Biochemist: The target is a YozE family protein from Geobacillus, possibly a single domain of it: MARSFYRYLLRFRHGCEEDPIVRFANGAYDDHSFPKGSADYEELSGYLEVHSDYLESMVLFDELWEQFLHEA

The starting antibody Fv, numbered sequentially along each chain, is: VH: QVQLQQSGPGLVKPSQTLSLTCGISGDSVSNSGFDWNWLRQSPSRGLEWLGRTLYYDGWLNDYAVSMKSRITINPDTSRNQFSLQLNSVTPEDTAVYYCARHLLGSSLLPSDENFVWGRGTLVTVSS VL: QSVLTQPPSASGTPGQRVTISCSGSSSNIGFFAVNWYQQVPGKPPKLLIYYSSKRPSGVSDRFSGSKSGTSASLAISGLQSEDEADYYCEAYDSISVSWVFGGGTKLTVL

Predicted starting complex, target first:
Amino acid sequence: MARSFYRYLLRFRHGCEEDPIVRFANGAYDDHSFPKGSADYEELSGYLEVHSDYLESMVLFDELWEQFLHEA
Amino acid sequence: QVQLQQSGPGLVKPSQTLSLTCGISGDSVSNSGFDWNWLRQSPSRGLEWLGRTLYYDGWLNDYAVSMKSRITINPDTSRNQFSLQLNSVTPEDTAVYYCARHLLGSSLLPSDENFVWGRGTLVTVSS
Amino acid sequence: QSVLTQPPSASGTPGQRVTISCSGSSSNIGFFAVNWYQQVPGKPPKLLIYYSSKRPSGVSDRFSGSKSGTSASLAISGLQSEDEADYYCEAYDSISVSWVFGGGTKLTVL
């Protein structure tokens, strides 16, 4: 059973949209084109640089990606 | 106004299953703007988040990794409630158990009504 | 042992300012937002601060929160007798894959 960054990100819909992580999670949830099955950094990074207005910065994505890698 | 009402036995024997229910008035357990949490509090361990259930185009559950092997949280839309089952309890599971409704990803500013806790239920695990 | 570390007690006199610290790590406070809860004896916790520094509606502006590095701080100004309570910090922790709480701080108003 493959883990995906999308499913990890949905966990953070817990909270309010003043938190940029919450906004990212909600934006990805509403984005029908988001690569939901991906666990590939280059695919996700490339997508988010071009196709997202809900991500505050690529730094936020990179930092959250590092946290994703550390979860069991 | 949302209220959470907890029920279940206050005494459970070791190795048995702890079962609690949280009834909801003023909201629906399927309201996708919120998640539905179980927590507990004991003098030795303090506050612990145990897990949650929530509805996003289907039911999702998240459990603390330390509880994953023993915990189940079930929503019940027909009774408008959600339950906690914790298997194979030991005296270390003695605590006050809380259910709570927490706001999810909303543009609304949080208020006291958006983070609602039940009154708590003391569960003692003892012979 | 709590993942987040708080002093077990704090005290002050009416009118003073008191701060309560919450120490964590890069897997929690270093990246994720911090919430604070107030718990009066015999009652469930009540949200006091969210997103490290924001107050829910209905919470006095005497309460403020901040975060720096892997630590967070709750400040209570103009201390009042009704502020006597337990205070808990909370954050998501990637290692334990859960929302974790500090051990709590008992505030006494002298």
């Amino acid at each position: 059973m493959a883990r995906s960054f999308y499913r990890y990100l949905l966990r953070f819909r817990h909270g309010c949209e003043e938190d940029p992580i919450v906004r990212f999670a909600n934006g990805a949830y509403d984005d029908h084109s988001f690569p939901k099955g991906s666990a590939d950094y280059e695919e996700l990074s490339g997508y988010l640089e071009v196709h997202s207005d809900y991500l505050e910065s690529m730094v936020l994505f990179d930092e959250l990606w590092e946290q994703f890698l550390h979860e069991a | 106004q949302v209220q959470l009402q907890q029920s279940g036995p206050g005494l459970v024997k070791p190795s048995q299953t702890l079962s609690l229910t949280c009834g909801i008035s003023g909201d629906s357990v399927s309201n996708s703007g919120f998640d539905w949490n179980w927590l507990r509090q004991s003098p030795s361990r303090g506050l612990e988040w145990l897990g949650r259930t929530l509805y996003y185009d289907g039911w999702l559950n998240d459990y603390a990794v330390s509880m994953k092997s023993r915990i189940t949280i079930n929503p019940d839309t027909s009774r408008n409630q959600f339950s906690l089952q914790l298997n194979s309890v030991t005296p270390e599971d003695t605590a006050v158990y809380y259910c709570a409704r927490h706001l999810l990803g909303s543009s609304l500013l949080p208020s006291d009504e958006n983070f609602v806790w039940g009154r708590g239920t003391l569960v003692t695990v003892s012979s | 042992q709590s993942v987040l570390t708080q002093p077990p007690s704090a005290s002050g006199t009416p009118g003073q300012r008191v701060t309560i610290s919450c120490s964590g790590s890069s897997s929690n406070i270093g990246f994720f937002a911090v919430n604070w809860y107030q718990q009066v004896p015999g009652k469930p916790p009540k949200l006091l601060i969210y997103y490290s520094s924001k107050r829910p509606s209905g919470v006095s502006d005497r309460f403020s929160g901040s975060k720096s590095g892997t630590s967070a701080s709750l400040a209570i100004s103009g201390l009042q007798s009704e502020d006597e309570a337990d205070y808990y910090c909370e954050a998501y922790d990637s290692i334990s894959v859960s929302w974790v709480f500090g051990g709590g701080t008992k505030l006494t108003v002298l």

Structural biologist: Every structure here is computed, and every verdict on binding comes from a prediction about the interface, not from a measurement.

Biochemist: What do heavy-chain Tyr56Asp with light-chain Phe31Arg and Ser94Thr do in the first round?

Structural biologist: They make a poorer predicted binder, so the parent sequence stays. In the parent, Tyr56 rests against target Arg13 and Tyr29, Ser94 hydrogen-bonds to target Gln67, and Phe31 covers target Ile21, Leu60, Glu63, Leu64 and Gln67. Arginine may suit that largely greasy patch badly, but the variant has no reliable placement, and the three effects cannot be separated.

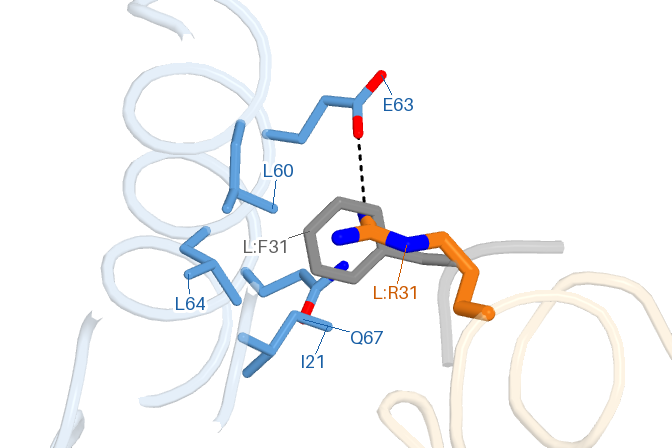
Light-chain Phe31Arg beside target Ile21, Leu60, Glu63, Leu64 and Gln67, with the old side chain gray, the new one orange and the target blue. Only one of the repeated predictions is pictured each time, with dashes for its possible hydrogen bonds; the discussion ignores those that don't recur across predictions.

Biochemist: And heavy-chain Gly105Trp with light-chain Tyr92Trp and Val97His?

Structural biologist: A far poorer predicted binder, with no dependable pose. Gly105, in CDR-H3, uses its backbone to hydrogen-bond with target Arg13, Gly15 and Asn26, an approach that may leave no room for tryptophan. Tyr92's hydrogen bonds to target Arg11 and Glu71, and Val97's contact with that glutamate, are also at stake.

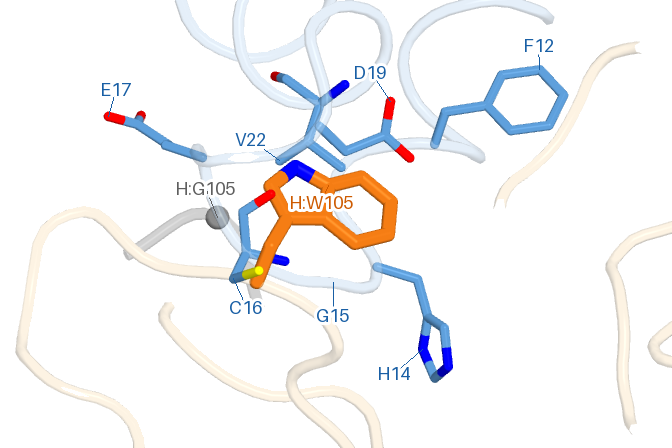
Heavy-chain Gly105Trp, overlaid on the parent's pose, near target Phe12, His14, Gly15, Cys16 and Val22.

Biochemist: What about light-chain Lys54Met alone?

Structural biologist: That is a poorer predicted binder. Lys54, in CDR-L2, lies against target Glu18. Methionine keeps a long side chain but drops the positive charge, so I infer that charge matters beside this acidic loop, though the variant's own contacts are uncertain.

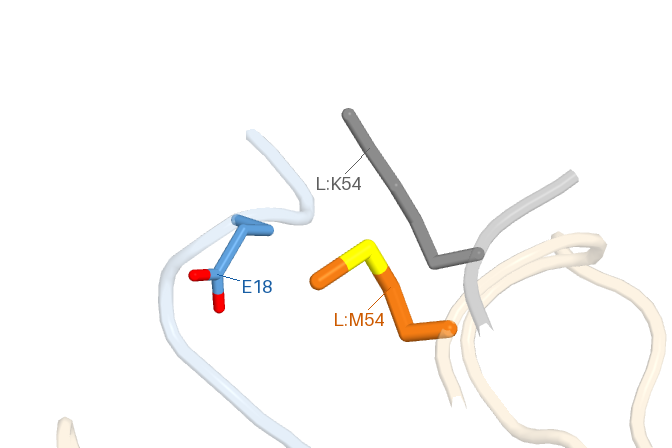
Light-chain Lys54Met next to target Glu18.

Biochemist: How does heavy-chain Asp35Glu fare?

Structural biologist: It too gives a poorer predicted binder. Asp35, in CDR-H1, hydrogen-bonds to target His14. Glutamate has the same charge and an extra methylene, which may be hard to accommodate, but no trustworthy pose emerges to show it.

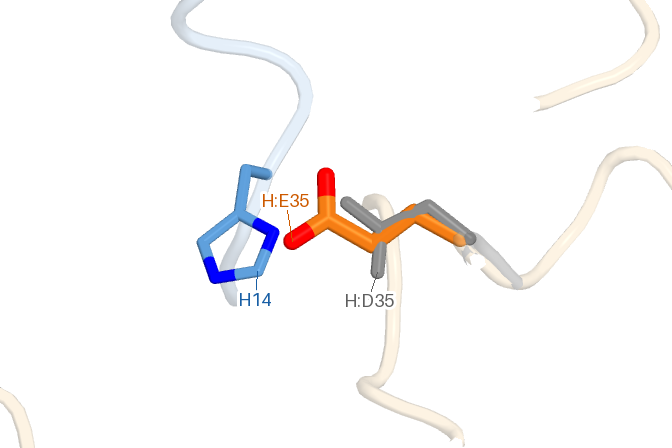
Heavy-chain Asp35Glu near target His14, superimposed on the parent's pose.

Biochemist: Suppose heavy-chain Asp35Glu comes with light-chain Tyr51Lys and Trp99Gln.

Structural biologist: Then it is a far poorer predicted binder. The parent's Tyr51 lies across target Glu18, Asp19 and Pro20, and Trp99 meets target Arg11 and His14. The drop exceeds that of Asp35Glu alone, suggesting that one or both rings supply a broad surface that flexible polar side chains cannot replace. The new arrangement is unresolved.

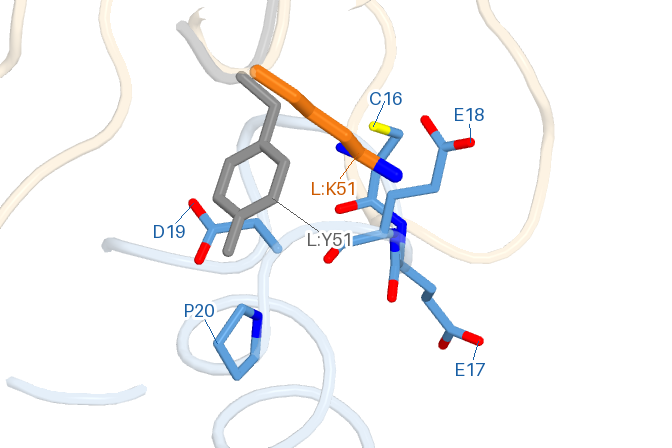
Light-chain Lys51 in place of tyrosine, laid onto the parent's pose beside target Cys16 through Pro20.

Biochemist: Next come heavy-chain Asp35Ser and Ser106Asp with light-chain Val97Leu.

Structural biologist: The result is a far poorer predicted binder that cannot be placed reliably. Ser106 only grazes target Gly15, Glu17 and Asn26, and an aspartate there might be repelled by Glu17. The changes facing target His14 and Glu71, at Asp35 and Val97, could equally contribute.

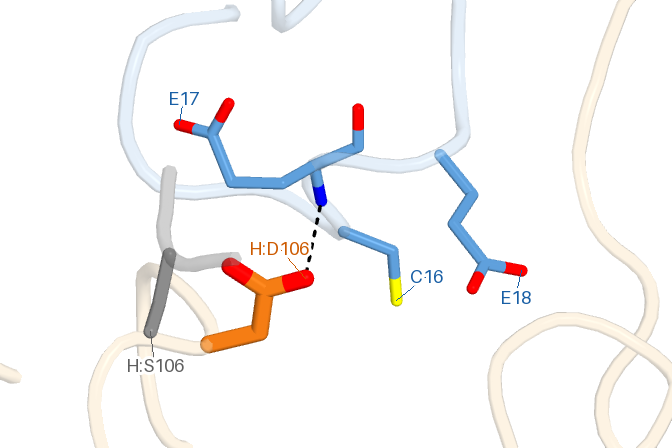
Heavy-chain Ser106Asp by target Cys16, Glu17 and Glu18.

Biochemist: What of heavy-chain Asp57Gln and Ser106Asn with light-chain Tyr50Arg?

Structural biologist: Again a far poorer predicted binder, and its pose is unclear. In the parent, Asp57 just brushes target Tyr29, while the framework residue Tyr50 sits on target Cys16. Asparagine is neutral, so if position 106 contributes to both drops, size is a likelier explanation than charge. Losing the Tyr50 ring is another candidate.

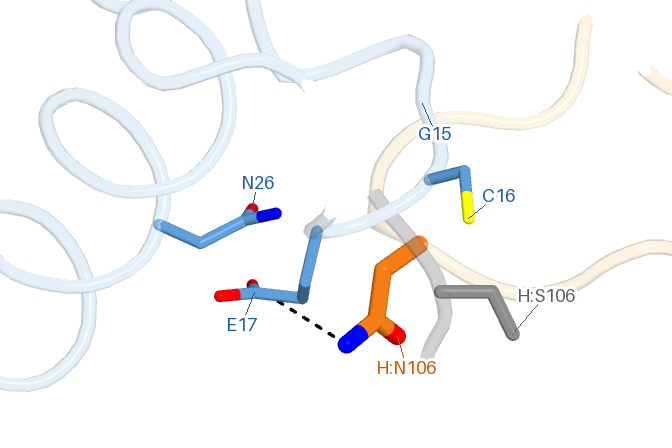
Heavy-chain Ser106Asn among target Gly15, Cys16, Glu17 and Asn26.

Biochemist: And light-chain Tyr50Phe by itself?

Structural biologist: It is neither a better nor a poorer predicted binder, and the parent sequence is kept. Phenylalanine still covers target Cys16, so the hydroxyl looks dispensable. Elsewhere, heavy-chain Tyr56 trades target Arg13 for Tyr6, and heavy-chain Asp35 loses its hydrogen bond to target His14 at no evident net cost.

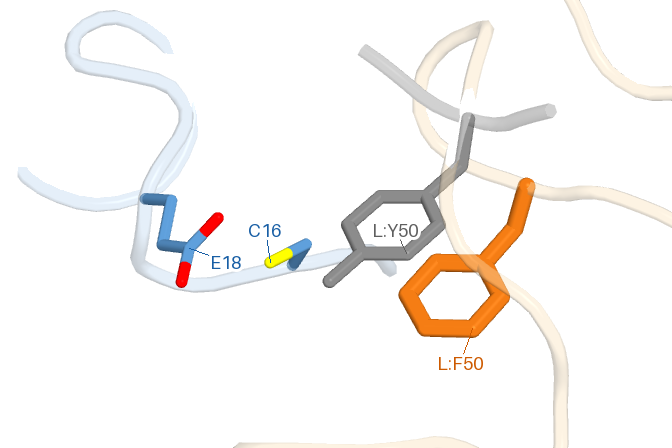
Light-chain Tyr50Phe with target Cys16 and Glu18.

Biochemist: What happens with light-chain Phe31Trp?

Structural biologist: Tryptophan yields a poorer predicted binder. Phe31, in CDR-L1, fits against the helical surface around target Ile21 and Leu64. The larger ring may fit that surface less well, although the model cannot settle where it goes.

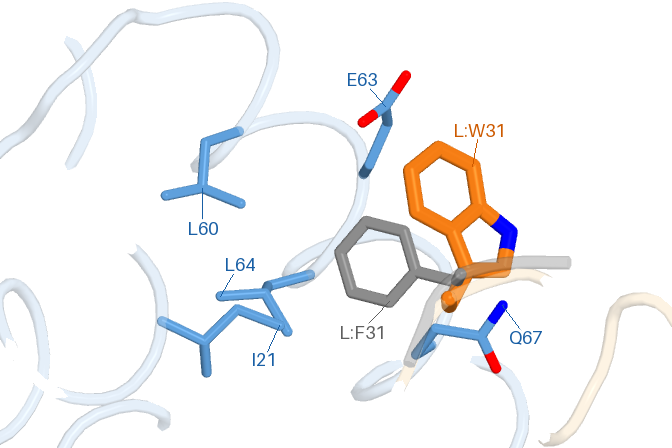
Light-chain Phe31Trp against target Ile21, Leu60, Glu63, Leu64 and Gln67.

Biochemist: And light-chain Tyr92Trp on its own?

Structural biologist: Also a poorer predicted binder, without a convincing pose. Tyr92, in CDR-L3, presses on target Arg11 and Phe12 while hydrogen-bonding to Arg11 and Glu71. Tryptophan is bulkier and lacks the hydroxyl, so it probably cannot do both jobs.

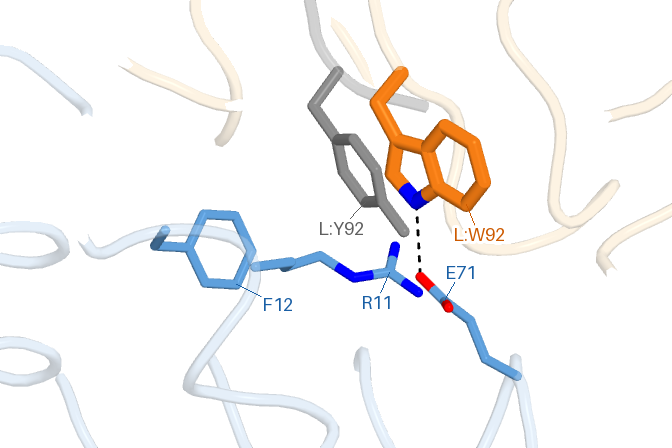
Light-chain Tyr92Trp beside target Arg11, Phe12 and Glu71.

Biochemist: What do Gly33Asp, Phe34Leu and Tyr56Asp, all heavy-chain, give?

Structural biologist: A better predicted binder, which becomes the parent sequence with all three substitutions. Position 56, in CDR-H2, gives up packing on target Arg13 and Tyr29 and now hydrogen-bonds to target Tyr6. Positions 33 and 34 have no consistent target contact before or after, though they might reshape CDR-H1. Heavy-chain Ser32 gains a hydrogen bond to target Tyr29, heavy-chain Leu60 reaches target Arg7, and light-chain Tyr51 reaches target Cys16, while heavy-chain Asp35 loses its bond to target His14. Tyr56Asp was also in the first round's poorer variant, so its partners matter, and no single substitution earns the credit.

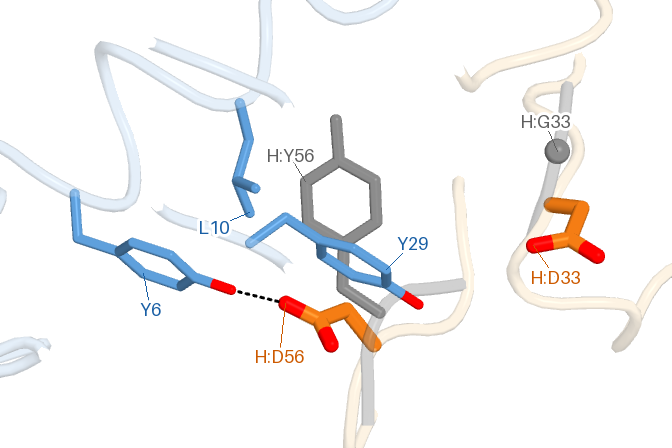
Heavy-chain Tyr56Asp and Gly33Asp near target Tyr6, Leu10 and Tyr29, with the old binder laid onto the new pose.

Biochemist: On that parent, how do heavy-chain Leu104Lys and Leu108Val with light-chain Phe31Trp do?

Structural biologist: Together they make a far poorer predicted binder with uncertain placement. Leu104 lies against target Arg13 and His14, where lysine would bring like charges together. Leu108 touches target Glu17, which the shorter valine may not reach. Phe31Trp was already unfavorable alone in the earlier parent.

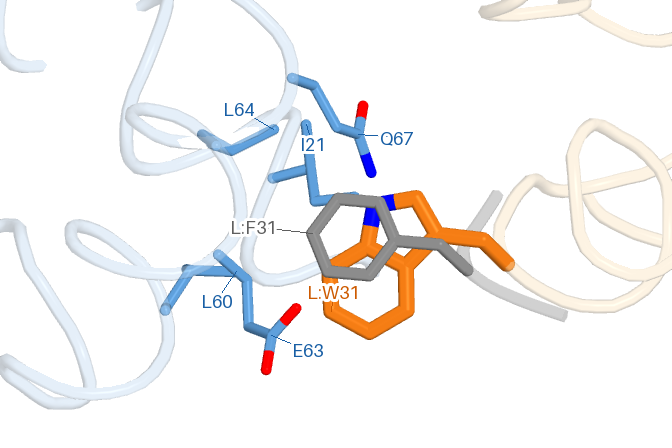
Light-chain Phe31Trp facing target Ile21, Leu60, Glu63, Leu64 and Gln67.

Biochemist: And heavy-chain Leu108Val with light-chain Phe32Lys and Tyr50Ser?

Structural biologist: This is likewise a far poorer predicted binder. Phe32 nestles against target Phe12, Ile21 and Gln67, mostly nonpolar company for a lysine. Serine removes the ring over target Cys16, and Leu108 is again shortened beside target Glu17. Any of these could matter, and there is no firm pose to decide among them.

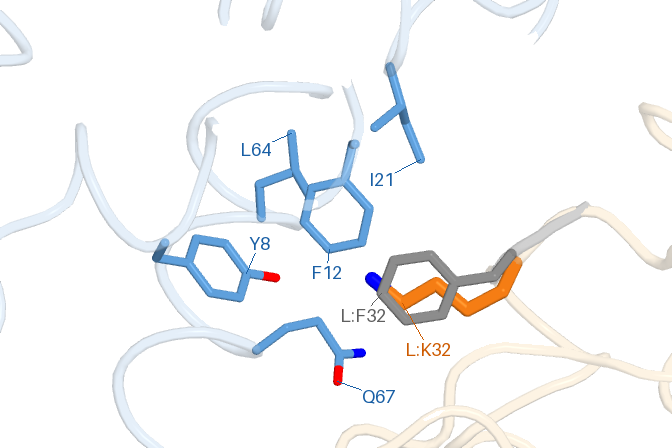
Light-chain Phe32Lys, overlaid on the parent's pose, with target Tyr8, Phe12, Ile21, Leu64 and Gln67.

Biochemist: What does light-chain Ala33Leu do?

Structural biologist: It produces a poorer predicted binder. Alanine scarcely reaches target Asp19, whereas leucine packs against it. Heavy-chain Asp56 gains contact with target Leu10, and heavy-chain His102 a hydrogen bond to target His14. However, heavy-chain Gly105 loses its backbone bond to target Asn26, and light-chain Ser94 its packing on target Gln67. Perhaps a greasy group beside a carboxylate is a bad trade, but the contacts alone do not explain the result.

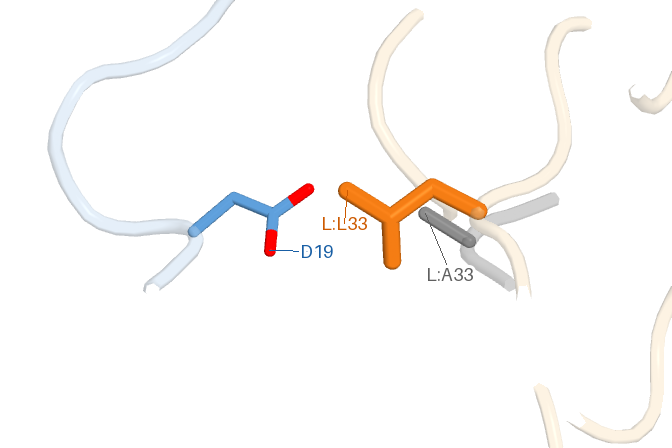
Light-chain Ala33Leu next to target Asp19.

Biochemist: What about heavy-chain Asp56Ala and Leu60Tyr with light-chain Ser94Arg?

Structural biologist: A far poorer predicted binder results, with no settled pose. Alanine cannot keep Asp56's side-chain hydrogen bond to target Tyr6. Tyrosine adds bulk where Leu60 meets target Arg7, and arginine may be too long to mimic Ser94's bond to target Gln67. Their separate shares are unknown.

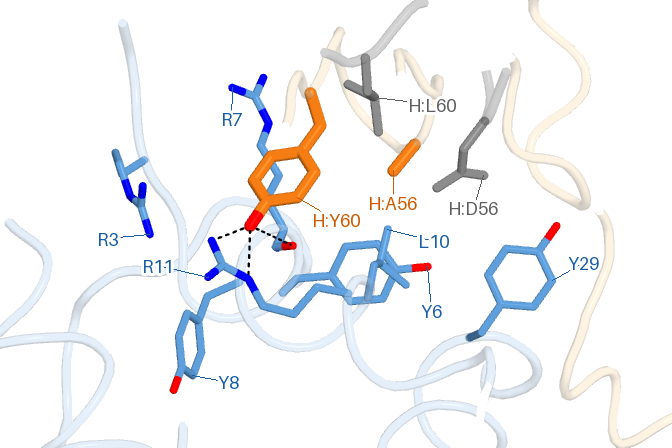
Heavy-chain Leu60Tyr and Asp56Ala around target Tyr6, Arg7, Leu10, Arg11 and Tyr29.

Biochemist: And heavy-chain Leu54Phe?

Structural biologist: That is a far better predicted binder, and it is carried forward as the parent sequence. Leucine at this CDR-H2 position has no lasting target contact, but phenylalanine packs on target Leu10, plausibly filling a hydrophobic gap. Heavy-chain Arg52 gains a hydrogen bond to the Leu10 backbone, and heavy-chain Asn61 gains a backbone hydrogen bond with target Arg7. The gain comes despite Arg52 nearing that same positive arginine, heavy-chain Ser32 losing its bond to target Tyr29, and light-chain Ser94 losing its packing on target Gln67.

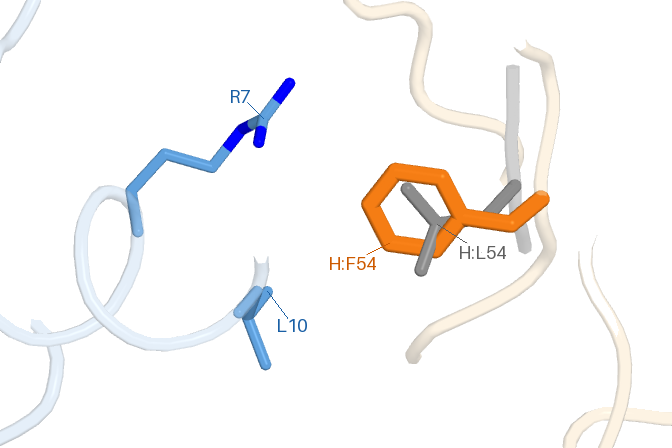
Heavy-chain Leu54Phe with target Arg7 and Leu10.

Biochemist: How do heavy-chain Asp56Tyr and Leu108Pro with light-chain Tyr92Phe compare?

Structural biologist: They give a far poorer predicted binder, whose placement is doubtful. Asp56's bond to target Tyr6 is at risk, proline could distort CDR-H3 where Leu108 meets target Glu17, and phenylalanine lacks the hydroxyl that Tyr92 offers target Arg11 and Glu71. None is isolated here.

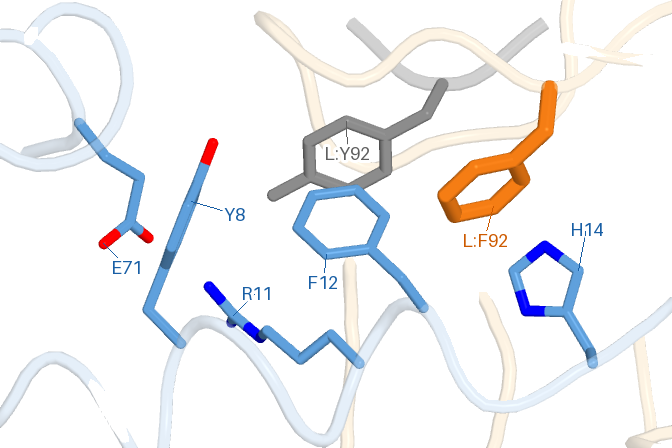
Light-chain Tyr92Phe amid target Tyr8, Arg11, Phe12, His14 and Glu71.

Biochemist: Which design comes out best overall?

Structural biologist: The one with heavy-chain Gly33Asp, Phe34Leu, Leu54Phe and Tyr56Asp. It is a far better predicted binder than the start, though its modelled interface is only moderately confident.

Its sequence is: VH: QVQLQQSGPGLVKPSQTLSLTCGISGDSVSNSDLDWNWLRQSPSRGLEWLGRTFYDDGWLNDYAVSMKSRITINPDTSRNQFSLQLNSVTPEDTAVYYCARHLLGSSLLPSDENFVWGRGTLVTVSS VL: QSVLTQPPSASGTPGQRVTISCSGSSSNIGFFAVNWYQQVPGKPPKLLIYYSSKRPSGVSDRFSGSKSGTSASLAISGLQSEDEADYYCEAYDSISVSWVFGGGTKLTVL

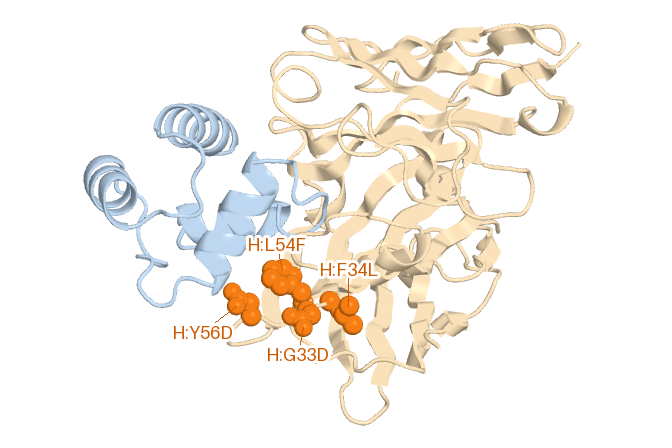
The final complex, with the target pale blue, the binder pale orange and side chains that differ from the start as orange spheres.

Biochemist: So what does this target want from a binder?

Structural biologist: On the heavy-chain side, the predictions most clearly favor phenylalanine at 54 against target Leu10. Around it, the best model has Asp56 bonding to target Tyr6, and Leu60 and a salt bridge from Asp62 engaging target Arg7. CDR-H3 follows the target loop from Arg13 to Glu17 with backbone bonds from Gly105 and Ser107, which argues for small residues there, flanked by Leu104 and Leu108.

On the light-chain side, they favor phenylalanines at 31 and 32 over target Ile21 and its neighbors, tyrosine or phenylalanine at 50 on target Cys16, and a positive Lys54, which forms a salt bridge with target Glu18. Tyr92 bonds to target Arg11 and Glu71, and Ser94 to target Gln67, while Tyr51 and Trp99 add aromatic surface.

They disfavor tryptophan at light-chain 31 or 92, leucine at light-chain 33, methionine at light-chain 54 and glutamate at heavy-chain 35. More tentatively, since the evidence comes from combined substitutions, they argue against crowding the CDR-H3 tip or replacing light-chain contact rings with charged or polar side chains.